The binder covered a surface of riboflavin kinase from Rikenellaceae where several strands meet a helix. Leucines on that helix and nearby phenylalanines offered hydrophobic contact, with charged and polar side chains alongside.

Target sequence: MVHKIRGKVVRGNSIGRKLGFPTANIPVAAEMPVQDGVYAAEVRVGGALYRAMVNIGTRPTVGDGAGRFAEANLFGFDGDIYGEPVAIFLLGYIRPERRFAGLDELRRQLADDRLAVIKYFNNVGL

Starting sequence of the 64-residue minibinder: MKEISASSFPLVPAYEALLKIGEKNGMSVKVTIEDMQEFMNGKKKPDVAIDKDGKPFIALKRIQ

A model of the two together, with the target as the first chain:
């Protein structure tokens, strides 16, 4: 089953934008029946469709609760979409969330994740 | 060891940006995952520190 997440991009990261890596964060219902983790995905924004790597995870929110978010890194996108309506289509599950001892291990894992997402799209015929 | 599954995507590009600055300036980068999380949350900023041998390196320091 392909899960679709719709929402408006929230929680900009101004430091990330200044460093040339904007990310999009979209709230996800806590009860949505998807496993947390990393996915190959497509994202529609502004009438265009982008291939993406998406993480579904839980983070503390303002107040006393935790929030669930989809964090998307869009391939080939160079812009600011804060406040824009988006649709995320989760296509292939890459891995569950895991803990990392340091940034070099995390960097290696995310590089492997990016390759896995690219292979996903190559294997399913675009 | 701190759980880092949430918001892990921007940590790596931010870390790679620091590594690129270090490479350009001949300095190593010495930061933890916790440092990077605080940086992404606006609590720390890049700064130059000196190791015990007098060698400069890039670190993340609390914003005053």
């Amino acid at each position: 089953m392909v899960h679709k997440i719709r929402g408006k991009v929230v929680r900009g990261n101004s430091i990330g934008r200044k460093l040339g890596f904007p990310t999009a964060n979209i709230p996800v219902a806590a009860e949505m029946p998807v496993q947390d983790g990393v996915y190959a995905a497509e994202v529609r924004v502004g009438g265009a469709l982008y291939r993406a790597m998406v993480n579904i995870g839980t983070r503390p929110t303002v107040g006393d609760g935790a929030g669930r978010f989809a964090e998307a890194n869009l391939f080939g996108f160079d812009g600011d979409i804060y406040g824009e309506p988006v649709a995320i289509f989760l296509l292939g599950y890459i891995r569950p969330e895991r803990r990392f001892a340091g940034l070099d291990e995390l960097r290696r894992q995310l590089a492997d994740d990016r390759l896995a997402v690219i292979k996903y799209f190559n294997n399913v015929g675009l | 060891m701190k759980e880092i599954s949430a918001s892990s995507f921007p940590l790596v590009p931010a870390y790679e940006a620091l590594l690129k600055i270090g490479e350009k300036n001949g300095m190593s980068v010495k930061v933890t995952i916790e440092d990077m999380q605080e940086f992404m949350n606006g609590k720390k900023k890049p700064d130059v520190a000196i190791d015990k041998d007098g060698k400069p390196f890039i670190a993340l320091k609390r914003i005053q």

The binder's first helix laid F9 against the target strands and V12 against target L106, R107 and L110. Its N-terminal loop ran beside target E97 to F100, and its second helix reached target I15, F21 and L103. Every structure and effect described here was computed, not measured. Each variant carried mutations in the binder and was compared with the reference, the best design up to that point.

## Variant 1

F9→W enlarged a ring resting on target M53, V54, N55, E71 and L110. P13→L changed a contact with target F21, and E16→L removed the charge paired with target R107. Predicted binding showed a large loss relative to the reference. No reliable pose emerged, so contacts could not explain it, although tryptophan may have been too bulky.

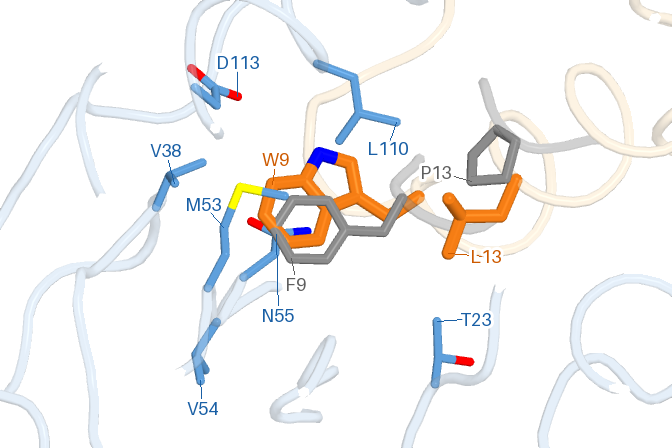
F9→W and P13→L near target M53, N55 and L110, with old side chains gray, new ones orange and target residues blue. The close-ups each come from a single predicted structure, whose polar contacts are dashed; only those that persist from model to model count as bonds in the text.

## Variant 2

S8→P replaced a serine that touched target L106 at the start of the first helix. According to the prediction, the binder held the target about as well as before, and the reference stayed. Proline kept the contact, while binder S7 switched its hydrogen bond from target R59 to E71. A helix's first turn often accepts proline, which probably explained the tolerance.

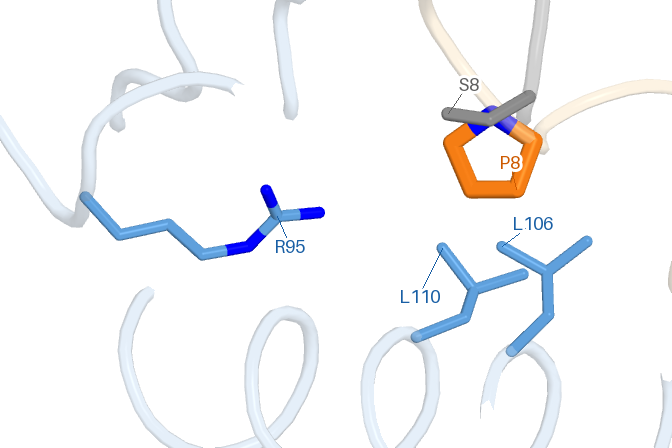
S8→P beside target R95, L106 and L110.

## Variant 3

E3→K reversed a charge that grazed target R99, and P10→A replaced a proline in light contact with target F21, T23 and E71. The variant was expected to surpass the reference in binding, and it became the new reference. K3 lay against target R99, while A10 only brushed target F21 and E71. Lysine may have suited the nearby acidic target E97, or alanine may have relaxed the helix, but neither was tested alone.

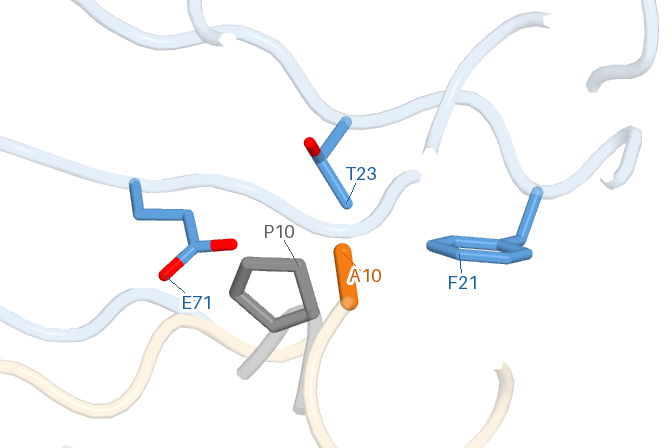
P10→A beside target F21, T23 and E71.

## Variant 4

S7→N and S8→P changed serines that now only skimmed target E71, and P13→F replaced the proline on target F21. The predicted effect was stronger binding, and all three were carried forward. N7 hydrogen-bonded to target N25 and R59, P8 met target N55 and L110, and F13 spread across target F21, T23 and N73. Binder K2 also gained a backbone hydrogen bond with target F100. Broader coverage plausibly helped, although S8→P alone had earlier been neutral.

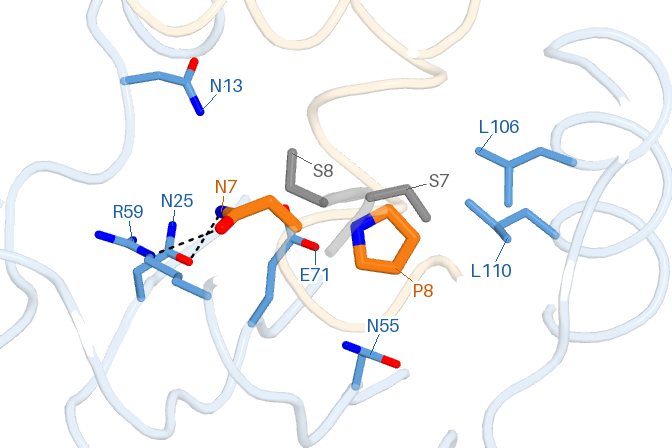
S7→N and S8→P among target N25, N55, R59 and L110.

## Variant 5

P8→S removed the ring on target N55 and L110, and A10→E added a charge where the binder backbone bonded to target E71. Q37→E altered a residue with no steady partner. Modelled binding showed a large loss against the reference. S8 made little contact, and E37 still had none that lasted. E10 hydrogen-bonded to target T23 but approached target E71, so repulsion and lost packing probably outweighed the new bond.

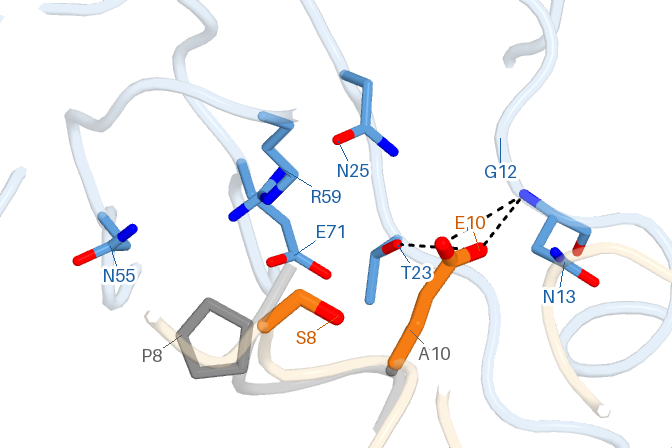
A10→E and P8→S near target N13, T23, N55 and E71.

## Variant 6

F13→V shrank the side chain spanning target F21, T23 and N73, and L19→E replaced a leucine against target R107. The prediction made this binder worse at holding the target. V13 retained only target F21, while E19 formed a salt bridge with target R107 but sat near the acidic D104. Reduced coverage, repulsion or both could have been responsible.

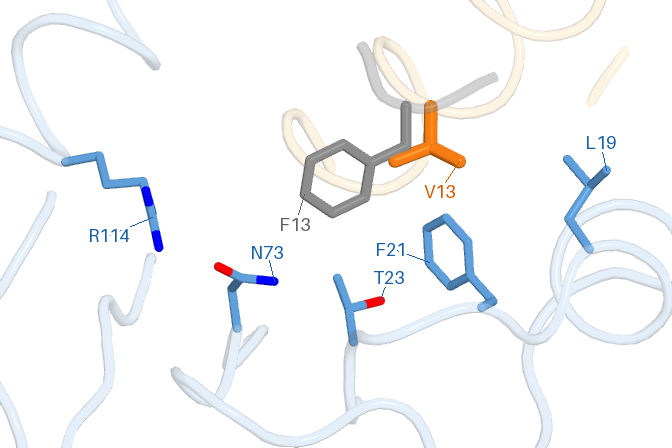
F13→V beside target F21, T23 and N73.

## Variant 7

K2→E reversed the charge of a residue whose backbone paired with target F100, and F39→I removed a ring resting on target I15. The variant was expected to fall far short of the reference in binding. E2 kept the backbone bond, but I39 scarcely reached target I15. Binder I4 and S5 lost hydrogen bonds to target R98 and E97, respectively, suggesting that both the loop and the second helix had loosened.

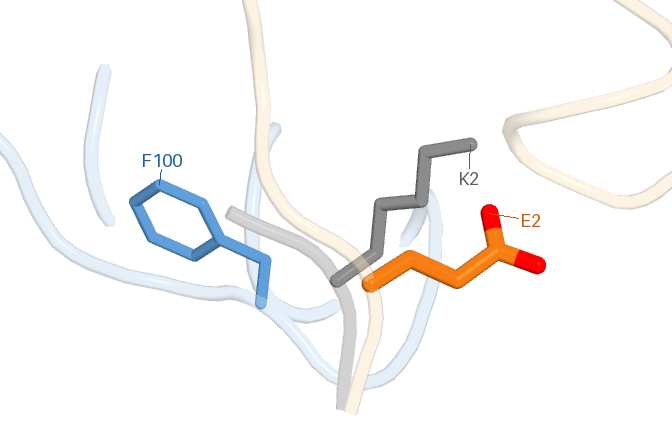
K2→E beside target F100.

## Variant 8

S5→A removed a hydroxyl bonded to target E97, F9→A removed the ring on the target strands, and E16→R reversed the charge facing target R107. The computed effect was much weaker binding. The binder could not be placed with confidence, so an emptied hydrophobic site and repulsion between arginines remained conjectures.

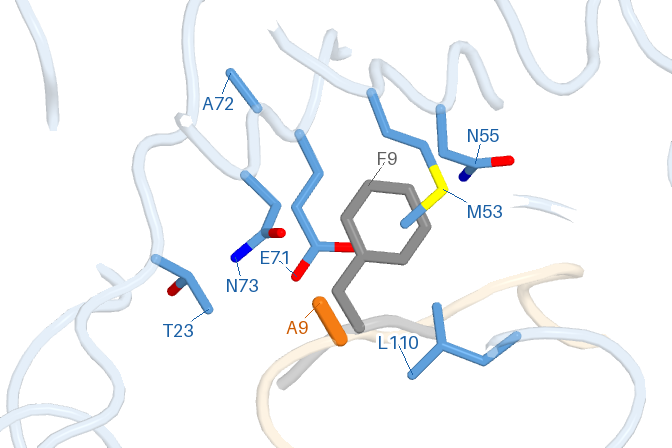
F9→A among target M53, N55, E71, N73 and L110.

## Variant 9

F9→N put a small amide in place of the ring spanning the target strands and L110, while E16→D shortened the acid paired with target R107. Predicted binding suffered a large loss relative to the reference. D16 preserved the salt bridge, whereas N9 contacted only target E71. Lost aromatic packing was therefore the likelier cause, and a new hydrogen bond to E71 apparently did not compensate.

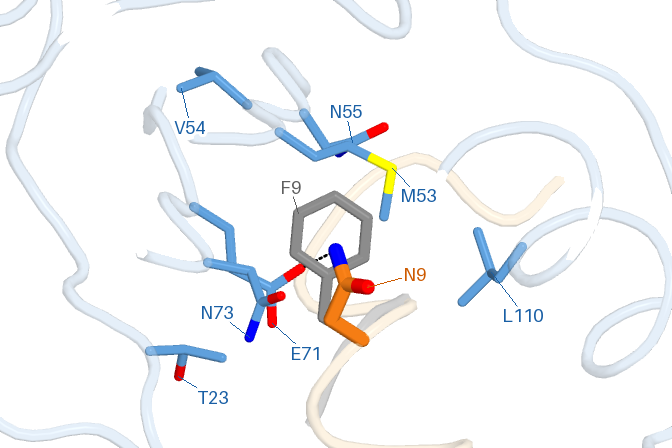
F9→N among target M53, V54, N55, E71 and L110.

## Variant 10

S5→V replaced a serine that hydrogen-bonded to target E97 and, through its backbone, to target N55. According to the prediction, this single mutation made the binder better at holding the target, and the variant became the reference. V5 gave up both bonds and nestled against target F100 and L106, while binder K2 took over from M1 along target R99 to A101. Burying nonpolar surface was probably worth more than polar bonds for which water competes.

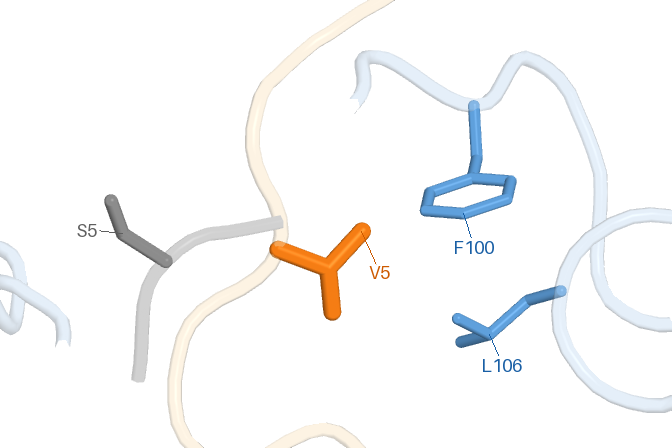
S5→V beside target F100 and L106, with the old binder laid onto the new pose.

## Variant 11

A10→D introduced an acid where the backbone bonded to target E71. Y15→F removed a hydroxyl bonded to target D104 from a ring lying on target L103 and R107. The variant was expected to fall short of the reference in binding. D10, like E10 earlier, bonded to target T23 but brought its charge near E71, and F15 lost target D104. Either change could have contributed.

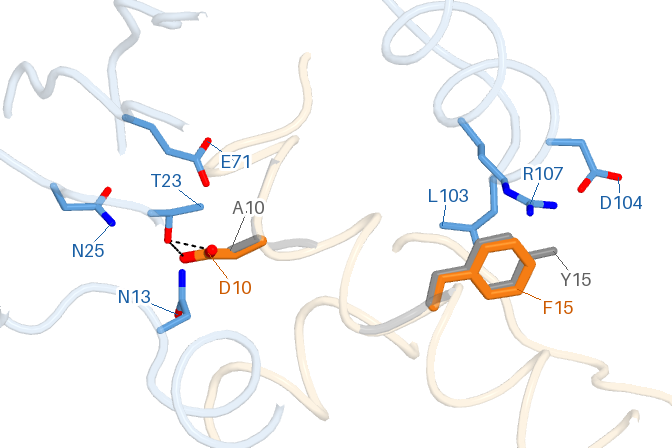
A10→D and Y15→F near target T23, E71, L103, D104 and R107.

## Variant 12

V12→I enlarged a residue on target L106, R107 and L110, and L19→K replaced the leucine on target R107. I33→Q put a polar group in place of one covering target F100, G102 and L103. The modelled effect was far weaker binding. I12 kept its partners, but K19 faced the like charge of target R107, and Q33 retained only target L103. Repulsion and lost packing seemed likely causes, though crowding by I12 was not excluded.

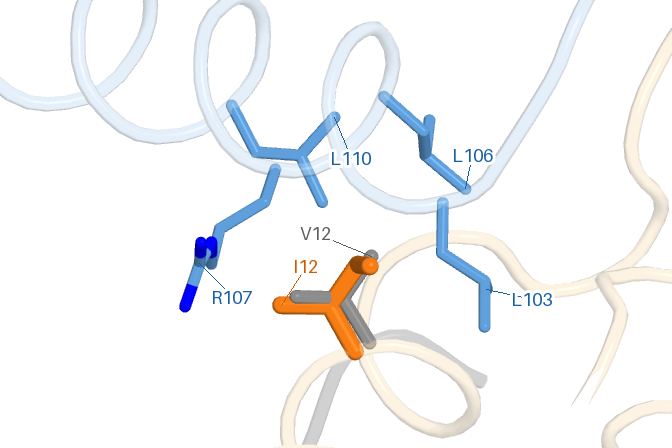
V12→I against target L103, L106, R107 and L110.

## Variant 13

I4→V shortened a side chain along target E97, R98 and R99, and L19→Q made the contact with target R107 polar. Computed binding showed a loss relative to the reference. V4 no longer reached target R98, Q19 only grazed target D104 and R107, and binder E16 lost its salt bridge. The original hydrophobic side chains may have steadied both ends of the interface.

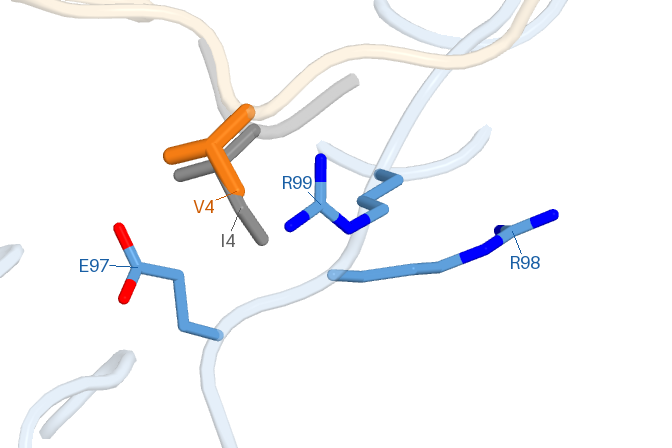
I4→V beside target E97, R98 and R99.

## Variant 14

N7→S shortened the residue bonded to target N25 and R59, F9→Y added a hydroxyl to the ring on the strands, and E16→R reversed the charge paired with target R107. The prediction made this binder much worse at holding the target. S7 exchanged target N25 for E71, and R16 hardly touched target R107. Y9 kept the ring's contacts and bonded to the backbone of target N55. The broken salt bridge was one plausible cost, and burial of the hydroxyl another.

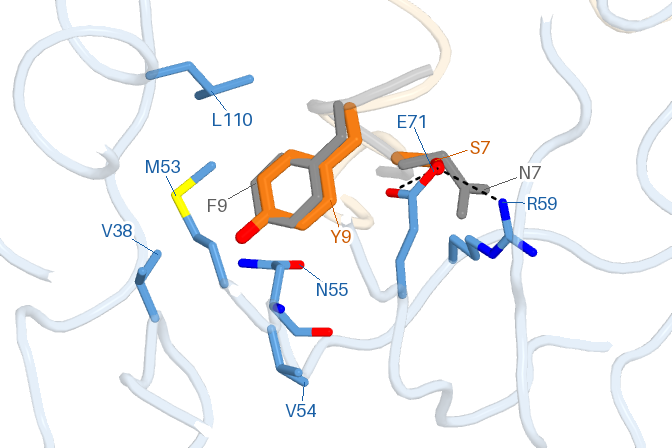
F9→Y and N7→S among target M53, N55, R59, E71 and L110.

## Variant 15

A14→V enlarged a residue that brushed target F21. The variant was expected roughly to equal the reference in binding and was not retained. V14 reached target I15, and binder F9 gained contact with target F21. Valine's weaker preference for helices may have offset the extra packing.

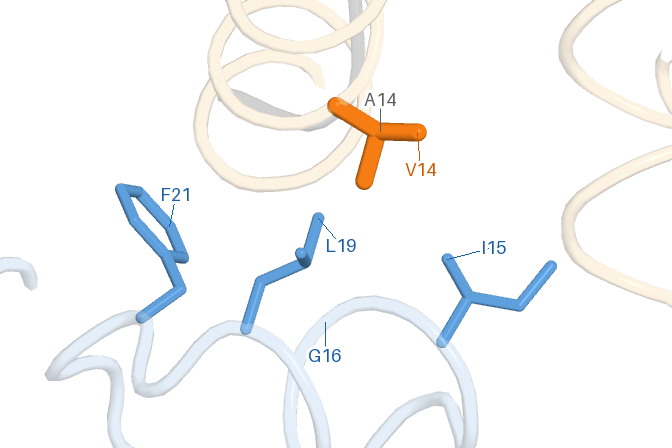
A14→V near target I15, L19 and F21.

## Variant 16

N7→Y replaced the amide bonded to target N25 and R59, and E16→V removed the acid paired with target R107. The predicted effect was weaker binding. Y7 lay against target N25, R59, F69 and E71 without the hydrogen bonds, and V16 touched target R107 without a salt bridge. At these polar sites, packing seemed a poor substitute.

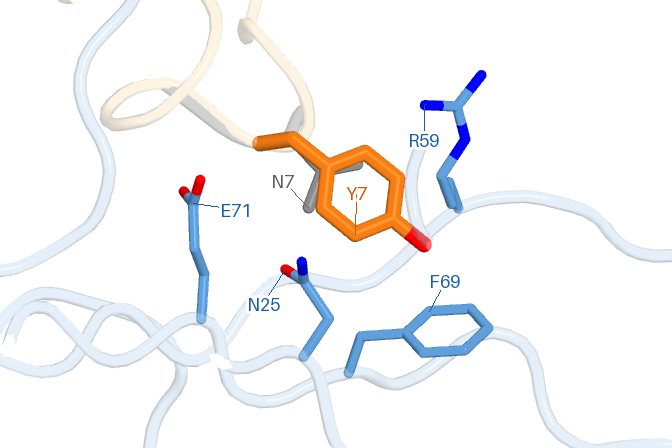
N7→Y among target N25, R59, F69 and E71.

## What the predictions favored

The best design was variant 10, which carried E3→K, S5→V, S7→N, S8→P, P10→A and P13→F. Its interface was modelled with confidence, and it was predicted to bind far better than the starting design.

Final sequence: MKKIVANPFALVFAYEALLKIGEKNGMSVKVTIEDMQEFMNGKKKPDVAIDKDGKPFIALKRIQ

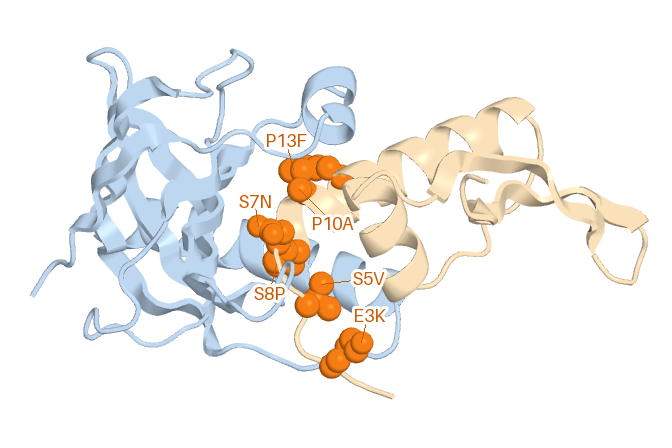
The final complex, with the target pale blue, the binder pale orange and side chains that differ from the start as orange spheres.

The predictions favored a hydrophobic core of binder F9 on the target strands, P8 and V12 on target L106 and L110, and F13 on target F21. A small hydrophobic residue at binder position 5, facing target F100 and L106, gave the only gain traced to a single mutation. Around this core, the better designs kept nonpolar I4, L19, I33 and F39, together with matched polar groups: N7 for target N25 and R59, Y15 for target D104, and E16 for target R107.

The predictions disfavored acids at binder position 10 beside target E71, positive charges at positions 16 and 19 beside target R107, and smaller or more polar residues at the hydrophobic contacts. Every replacement of F9 accompanied a large predicted loss, though always alongside a change at E16. These warnings came from combined mutations, so they best supported the pattern as a whole: a phenylalanine anchor, close nonpolar packing around it, and complementary hydrogen bonds and charges at the rim.